The surface this binder covers has two parts: a helix lined with hydrophobic and polar side chains, and beside it the exposed edge of a β-strand. It belongs to an MpsC domain-containing protein of the Na+-translocating membrane potential-generating system, from Thermotogales.

Target sequence: METEKLVVMMVNDLIYYLLKNGAHLVDTEIVASNRDFYILIEANVPQEQKETVEKDLKILSKIKEHPELRYYSALSQQVGGLEGIYTIAPYIKKIDFDFTENGLKLEVFVIR

Starting minibinder, 84 residues: NDPDRGKRFILTPTLTRVQLSPDATRFRLTFTLQITPVDDPDGLDHTRAGNLARVRAVVAAAADRLLAVMEEARREREAARAAQ

This is the structural model for those sequences.
Amino acid sequence: METEKLVVMMVNDLIYYLLKNGAHLVDTEIVASNRDFYILIEANVPQEQKETVEKDLKILSKIKEHPELRYYSALSQQVGGLEGIYTIAPYIKKIDFDFTENGLKLEVFVIR
Amino acid sequence: NDPDRGKRFILTPTLTRVQLSPDATRFRLTFTLQITPVDDPDGLDHTRAGNLARVRAVVAAAADRLLAVMEEARREREAARAAQ
């Protein structure tokens, strides 16, 4: 499967997850260069969901190095099969996220 | 007791930027998804599950658009190679 299809599947999973957890505005940018993909997702995650989303994203950020964490991930329980995320995990260079005054900023770097 | 009772959700996807390299191997896509709750007092599906199913369908449609952009780029690469 082309890596760009895996990126789209991952982005779809992440968008659905964020909308399910209360976001109502999700901005996404996907940049494909010769060597990698850069994915930026920004979402207005409600204050009452920040702890839950932060916990889930911390687990996601470690899944490449610790694949056993997929059994404990709330993402797999809430999204109902994170096929795009688990399939692309070996190609992920890193995942960064931060909560700013404007909401969640999530960055994913993927080897092409 | 259901805060979503009497509401339906409008999902508005907006594709704000599409940039492709001449050979369509590099690209930048920017898009926004917005959910707007609106009153629907006669709505038949006011459960949380029903509202989430509507969101899931719109997210699936957005994914189909992204896959279509990828397929268009592939077709253009193949056409360019065949013309050489």

The binder pairs its second strand with the target strand from Leu25 to Ala32 and lays its helix along the target helix from Glu4 to Lys20. Every structure and outcome here is computed, and no binding has been measured. Each mutant of the binder is compared with the baseline, the best design up to that point.

We begin with D40G+A60S+E71L. Binder Asp40 and Glu71 have no steady contacts, and Ala60 grazes target Asn12. The mutant is predicted to stabilize the complex greatly and becomes the baseline. Ser60 hydrogen-bonds to target Asn12, Leu71 packs against target Glu4, and Gly40 makes no lasting contact. Removing a carboxylate near the acidic start of the target helix may help, but no substitution can be credited alone.

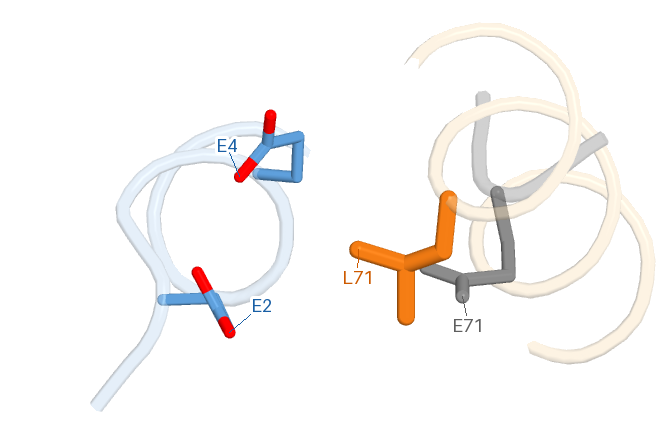
E71L near target Glu2 and Glu4, with the old side chain gray, the new one orange and target residues blue. These views use one predicted model apiece and draw its polar contacts as dashes; the text goes by what most predictions agree on, which may be fewer bonds.

R48I replaces a loop arginine that lightly touches target Lys20. It comes out far behind in the prediction, with no reliable docked structure. So faint a contact does not explain this, though the arginine may support the binder's own loop.

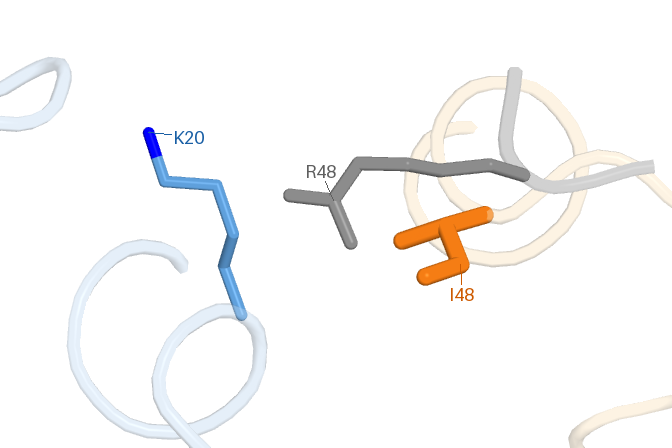
R48I beside target Lys20.

In F31N, the outgoing phenylalanine packs on target Ile15 and pairs through its backbone with target Val26. The change is predicted to be tolerated, leaving the baseline in place. Asn31 pairs with target Thr28 instead, and binder Leu29 gains packing on target Ile30. The ring appears dispensable.

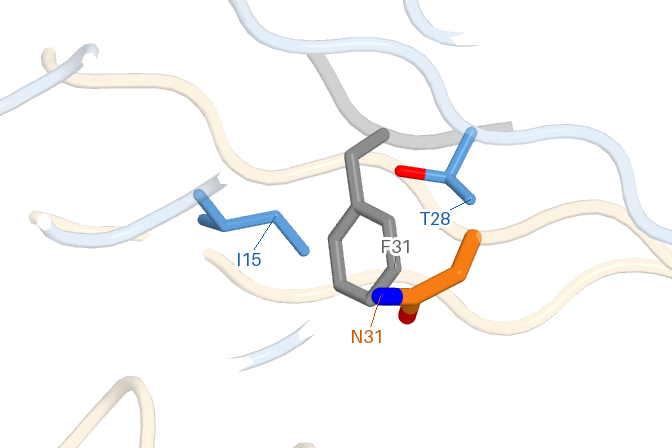
F31N with target Ile15 and Thr28.

R28K+L33A+L52Q alters Arg28, salt-bridged to target Asp27; Leu33, paired with and packed on target His24; and Leu52, resting on target Lys20. Together they are predicted to destabilize the complex severely. Lys28 packs on target Glu29 without a salt bridge, Ala33 keeps only the backbone bond, and Gln52 lies against target Tyr16. Giving up two leucines probably costs hydrophobic burial.

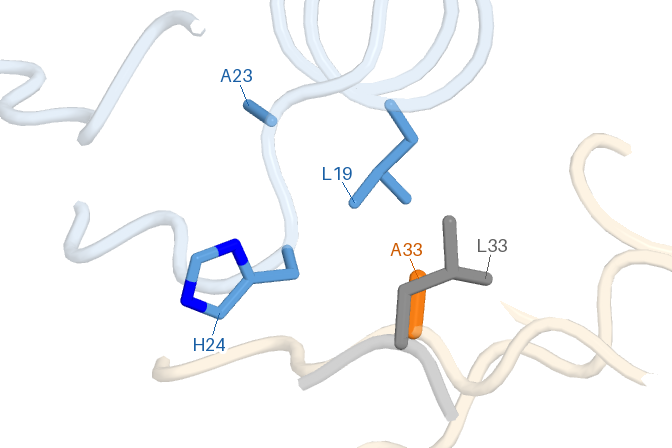
L33A near target Leu19, Ala23 and His24.

Consider R26P+R56F+L66Y. Binder Arg26 bridges to target Glu29 and touches Val31, Arg56 engages target Asn12, Asp13 and Tyr16, and Leu66 packs on target Val8. The prediction puts this mutant far behind. Pro26 touches target Ser33, Phe56 keeps only target Tyr16, and Tyr66 reaches target Val8, Val11 and the Asn12 backbone. Lost polar bonds or the bulk of tyrosine could be responsible.

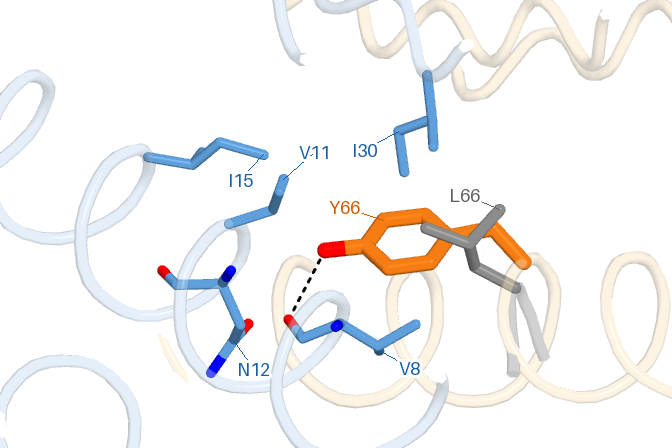
L66Y among target Val8, Val11, Asn12, Ile15 and Ile30.

F31Y+L33Y+L52I changes the binder side chains lying on target Ile15, His24 and Lys20, respectively. It is predicted to be very damaging. Tyr31 pairs with target Thr28, Tyr33 pairs with target Val26 and covers Ile15, and Ile52 touches target Tyr16 and Lys20. Binder Arg56 loses its salt bridge. Two tyrosines on one face of the strand may crowd the interface.

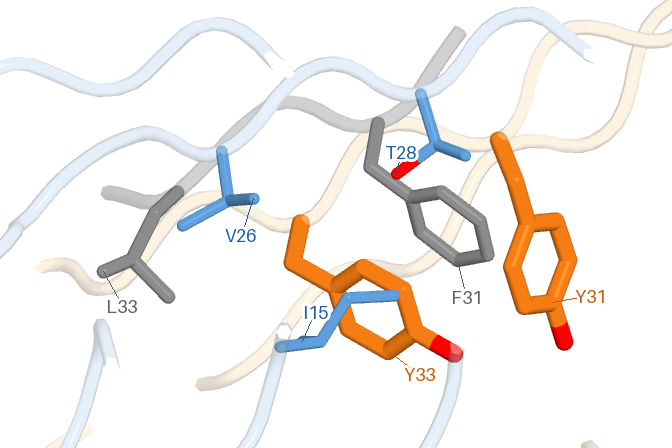
L33Y and F31Y with target Ile15, Val26 and Thr28.

T32L replaces a threonine that only brushes target His24 and Leu25. Predicted stability is essentially unchanged, and the baseline stays. Leu32 merely skims target His24, so its added hydrophobic surface probably finds little to bury.

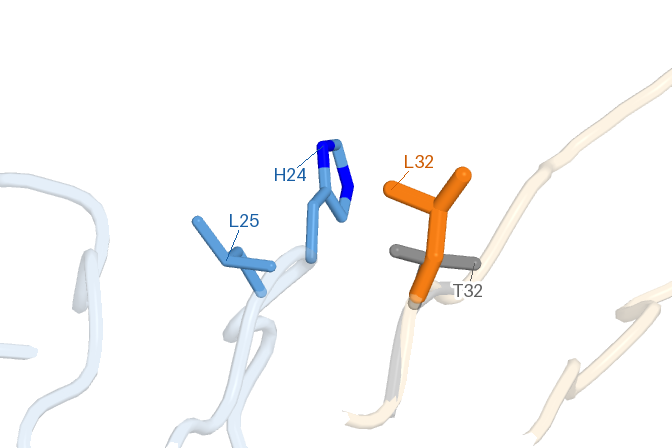
T32L beside target His24 and Leu25.

In T25I+L29D+M70W, the original Thr25 and Leu29 make backbone bonds to target Ala32 and Thr28, while Met70 packs on target Glu4, Ile30 and Phe37. This mutant comes out far behind, and the prediction cannot place it with confidence. A charge on the strand's inward face or an oversized ring in the methionine's site could each be at fault.

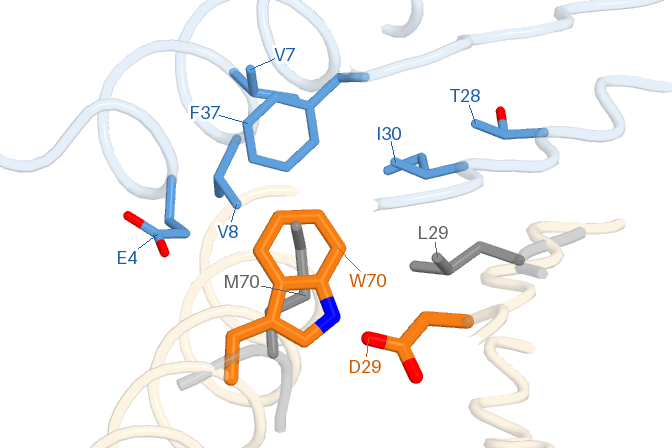
M70W and L29D with target Glu4, Val7, Val8, Thr28, Ile30 and Phe37.

R26K+T32Q+V59L involves Arg26, on target Glu29 and Val31; the lightly engaged Thr32; and Val59, on target Asn12 and Ile15. The set is predicted to be tolerated but is not carried forward. Lys26 loses the salt bridge, Gln32 hydrogen-bonds to target Asp27, and Leu59 extends to target Tyr16. Gains and losses may cancel.

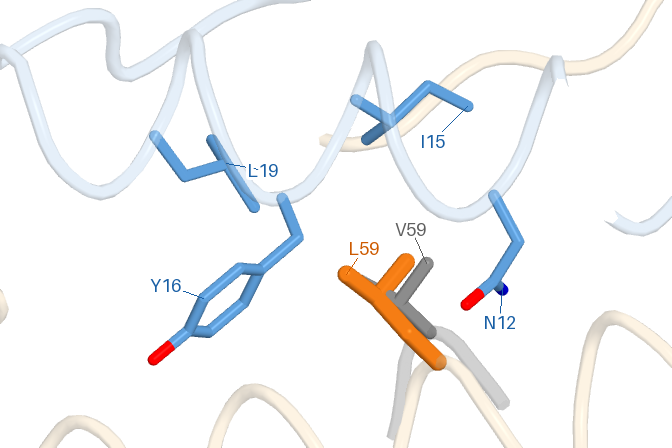
V59L among target Asn12, Ile15, Tyr16 and Leu19.

L52A shortens the leucine that rests on target Lys20. It is predicted to destabilize the complex. Ala52 scarcely reaches target Tyr16, and neighboring binder Val55 loses target Leu19. Lysine has a long hydrocarbon stem, which leucine can probably cover and alanine cannot.

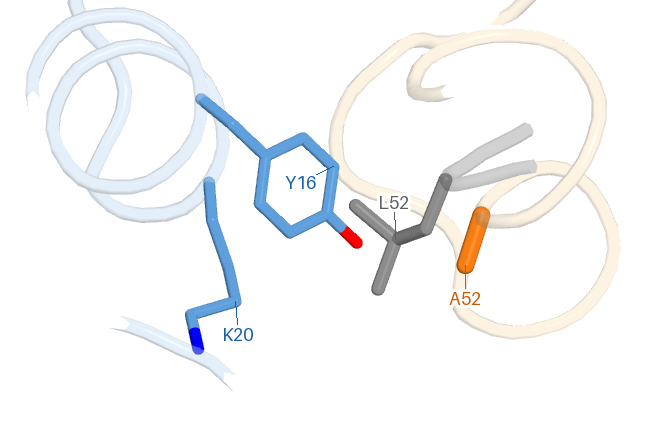
L52A with target Tyr16 and Lys20.

L33I+L67V+R77Y changes Leu33 on target His24, Leu67 on target Glu4, Lys5 and Val8, and Arg77, which grazes target Ala32. The mutant comes out behind in the prediction. Ile33 packs on target Leu19 and pairs with Val26, and Tyr77 hydrogen-bonds to target Asn34. Val67 retains only target Val8, so its shorter reach is one plausible cost.

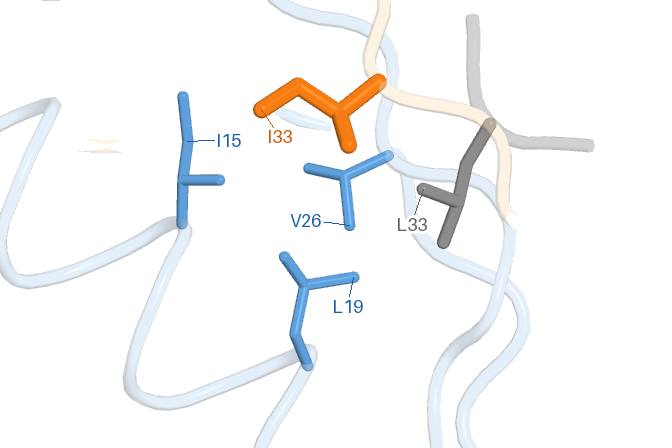
L33I with target Ile15, Leu19 and Val26.

F31H returns to the phenylalanine that packs on target Ile15 and pairs with Val26. It is predicted to be advantageous and becomes the baseline. His31 pairs with target Thr28, while binder Leu11 and Met70 gain target Leu19 and Val7, respectively. Asparagine made the same shift in pairing without benefit, so the shift alone is not the explanation. Histidine's intermediate size may let the surrounding residues settle better.

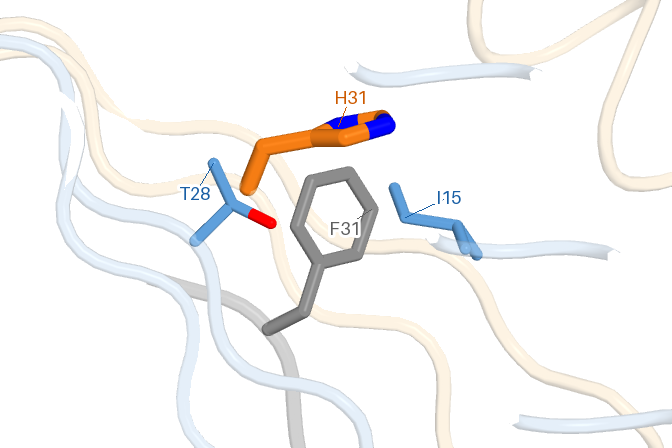
F31H with target Ile15 and Thr28.

R56D+L66E+R74K replaces Arg56 on target Tyr16, Leu66 on target Val8 and Ile30, and Arg74, salt-bridged to target Glu2 and Glu4. It is predicted to be severely damaging, and no dependable arrangement of the two chains emerges. Glu66 would bring charge into a hydrophobic patch and Asp56 would sit near target Asp13, both likely liabilities.

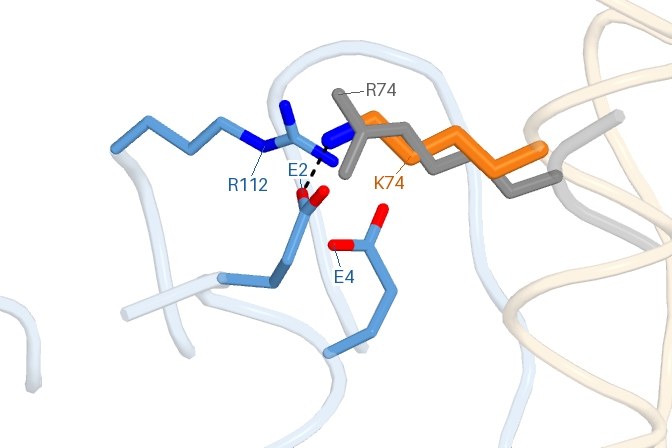
R74K with target Glu2, Glu4 and Arg112.

In R28K+T32V+A63W, Arg28 starts out bridged to target Glu29, Thr32 hydrogen-bonded to target Asp27, and Ala63 packed on target Asn12. The prediction places the mutant far behind. Lys28 keeps the bridge, Val32 only packs on target Asp27, and Trp63 reaches target Glu4, Val7, Val8, Ile30 and Phe37. The binder shifts, and its Leu33 and Gln34 lose their packing on target Ile15 and Leu25. The large ring may gain its contacts by displacing the rest of the interface.

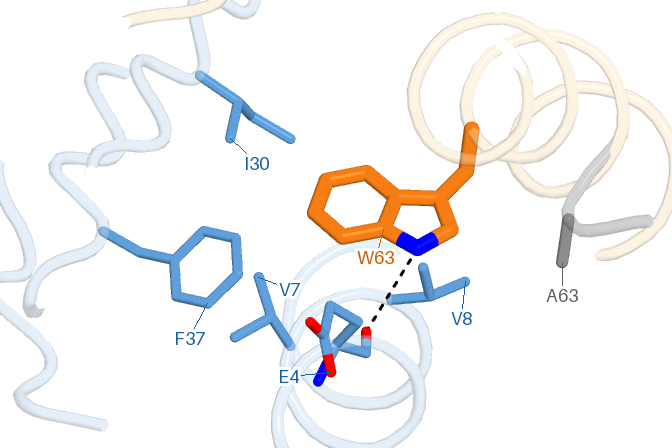
A63W among target Glu4, Val7, Val8, Ile30 and Phe37.

R28E+T32I+L44Y alters the same partners of target Glu29 and Asp27, plus Leu44, which brushes target His24. It comes out level in the prediction, so the baseline holds. Glu28 sits near the like charge of target Glu29, Ile32 packs on target Asp27, and Tyr44 hydrogen-bonds to target His24. Either the salt bridge matters little or the tyrosine compensates.

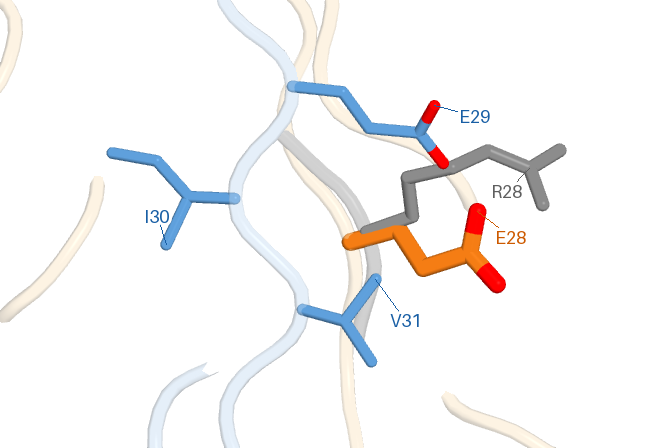
R28E with target Glu29, Ile30 and Val31.

Take T30D+L33V+R74N. Binder Thr30 grazes target Asp27 and Thr28, Leu33 packs on target Ile15 and pairs with Val26, and Arg74 bridges to target Glu2 and Glu4. The combination is predicted to be tolerated, without displacing the baseline. Asp30 approaches target Asp27 despite their shared charge, Val33 pairs with target His24, and Asn74 hydrogen-bonds to target Glu4. Water may screen these charges and soften their effects.

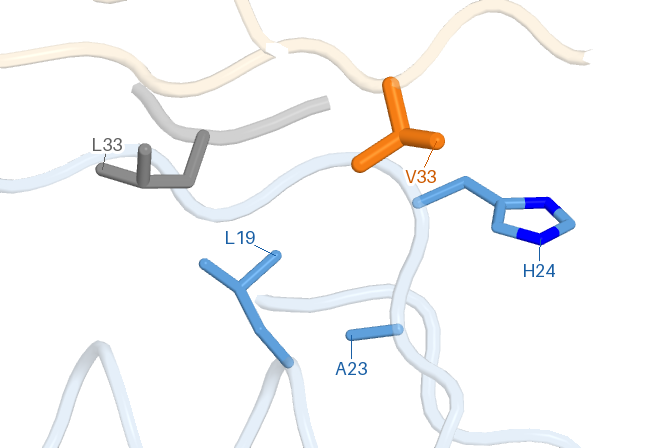
L33V near target Leu19, Ala23 and His24.

L66M exchanges the leucine packed on target Val8 and Ile30. The substitution is predicted to destabilize the complex. Met66 touches target Val8 and Val11 but leaves Ile30, and binder Met70 loses target Val7. Leucine's branched shape seems better suited to spanning the target's helix and strand.

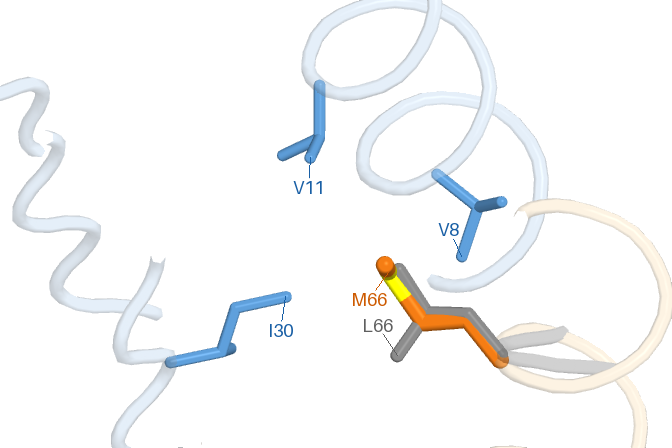
L66M with target Val8, Val11 and Ile30.

L52F enlarges the side chain on target Lys20. This mutant comes out behind in the prediction. Phe52 spreads over target Tyr16, Leu19 and Lys20, but binder His46 loses its contact with target Gly22 and its hydrogen bonds to the backbone of target Leu19 and Ala23. Since alanine also falls short, the site appears to prefer a medium-sized residue.

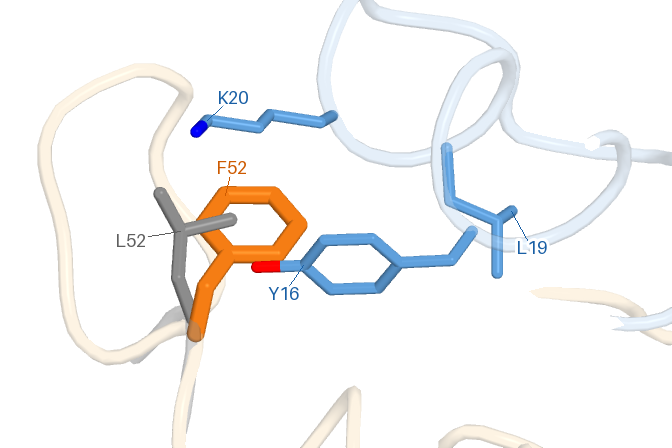
L52F with target Tyr16, Leu19 and Lys20.

L71Y replaces the leucine lying against target Glu4. It is predicted to leave stability about the same and is not kept. Tyr71 packs on and hydrogen-bonds to target Glu2, apparently trading one peripheral contact for another.

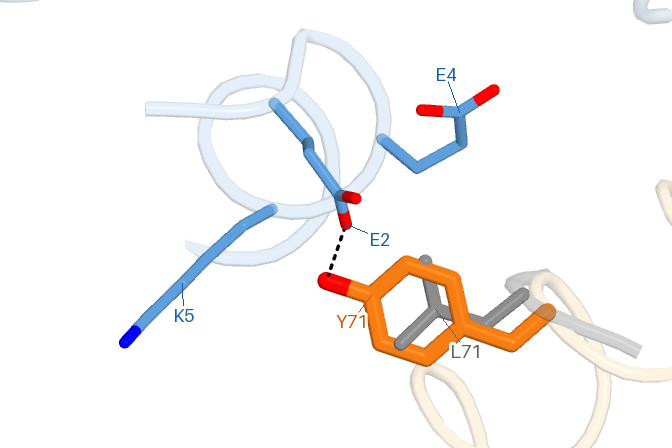
L71Y with target Glu2, Glu4 and Lys5.

The best design overall carries D40G+A60S+E71L+F31H. It comes out far ahead of the starting binder in the prediction, with a confidently modelled interface.

Final sequence: NDPDRGKRFILTPTLTRVQLSPDATRFRLTHTLQITPVDGPDGLDHTRAGNLARVRAVVSAAADRLLAVMLEARREREAARAAQ

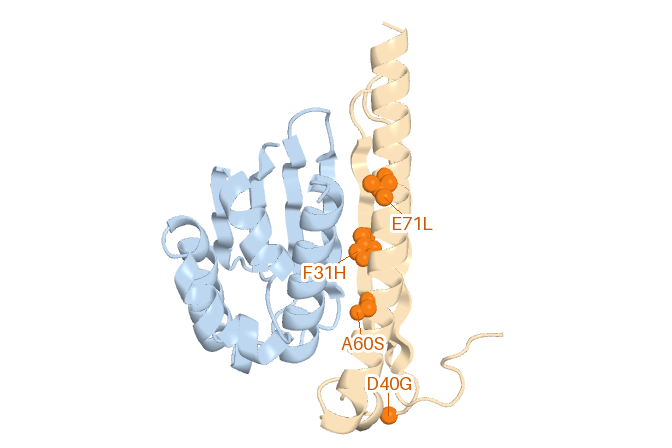
The final complex, with the target pale blue, the binder pale orange and side chains that differ from the start as orange spheres.

The predictions favor a binder that pairs its backbone with target His24, Val26, Thr28, Ile30 and Ala32 and covers the adjoining helix with moderately sized hydrophobic residues. The clearest preferences are leucine at binder position 66, across target Val8 and Ile30; leucine at 52, on target Lys20; and histidine at 31. Binder Leu33, Val55, Val59, Leu67 and Met70 complete the packing, and Ala63 is best left small. Keep binder Arg48, although its role is unexplained, and leave room for binder His46 at the end of the target helix.

The rim is more forgiving. Binder position 32 accepts polar or hydrophobic side chains, 71 takes leucine or tyrosine, and the salt bridges from 28 and 74 can be lost in some combinations. Avoid bulky rings at 63, 66 and 70 and acidic residues at 29 and 66, remembering that these warnings come from combined substitutions. Against this target, the predictions reward a side chain that fits without disturbing its neighbors over one that simply touches more.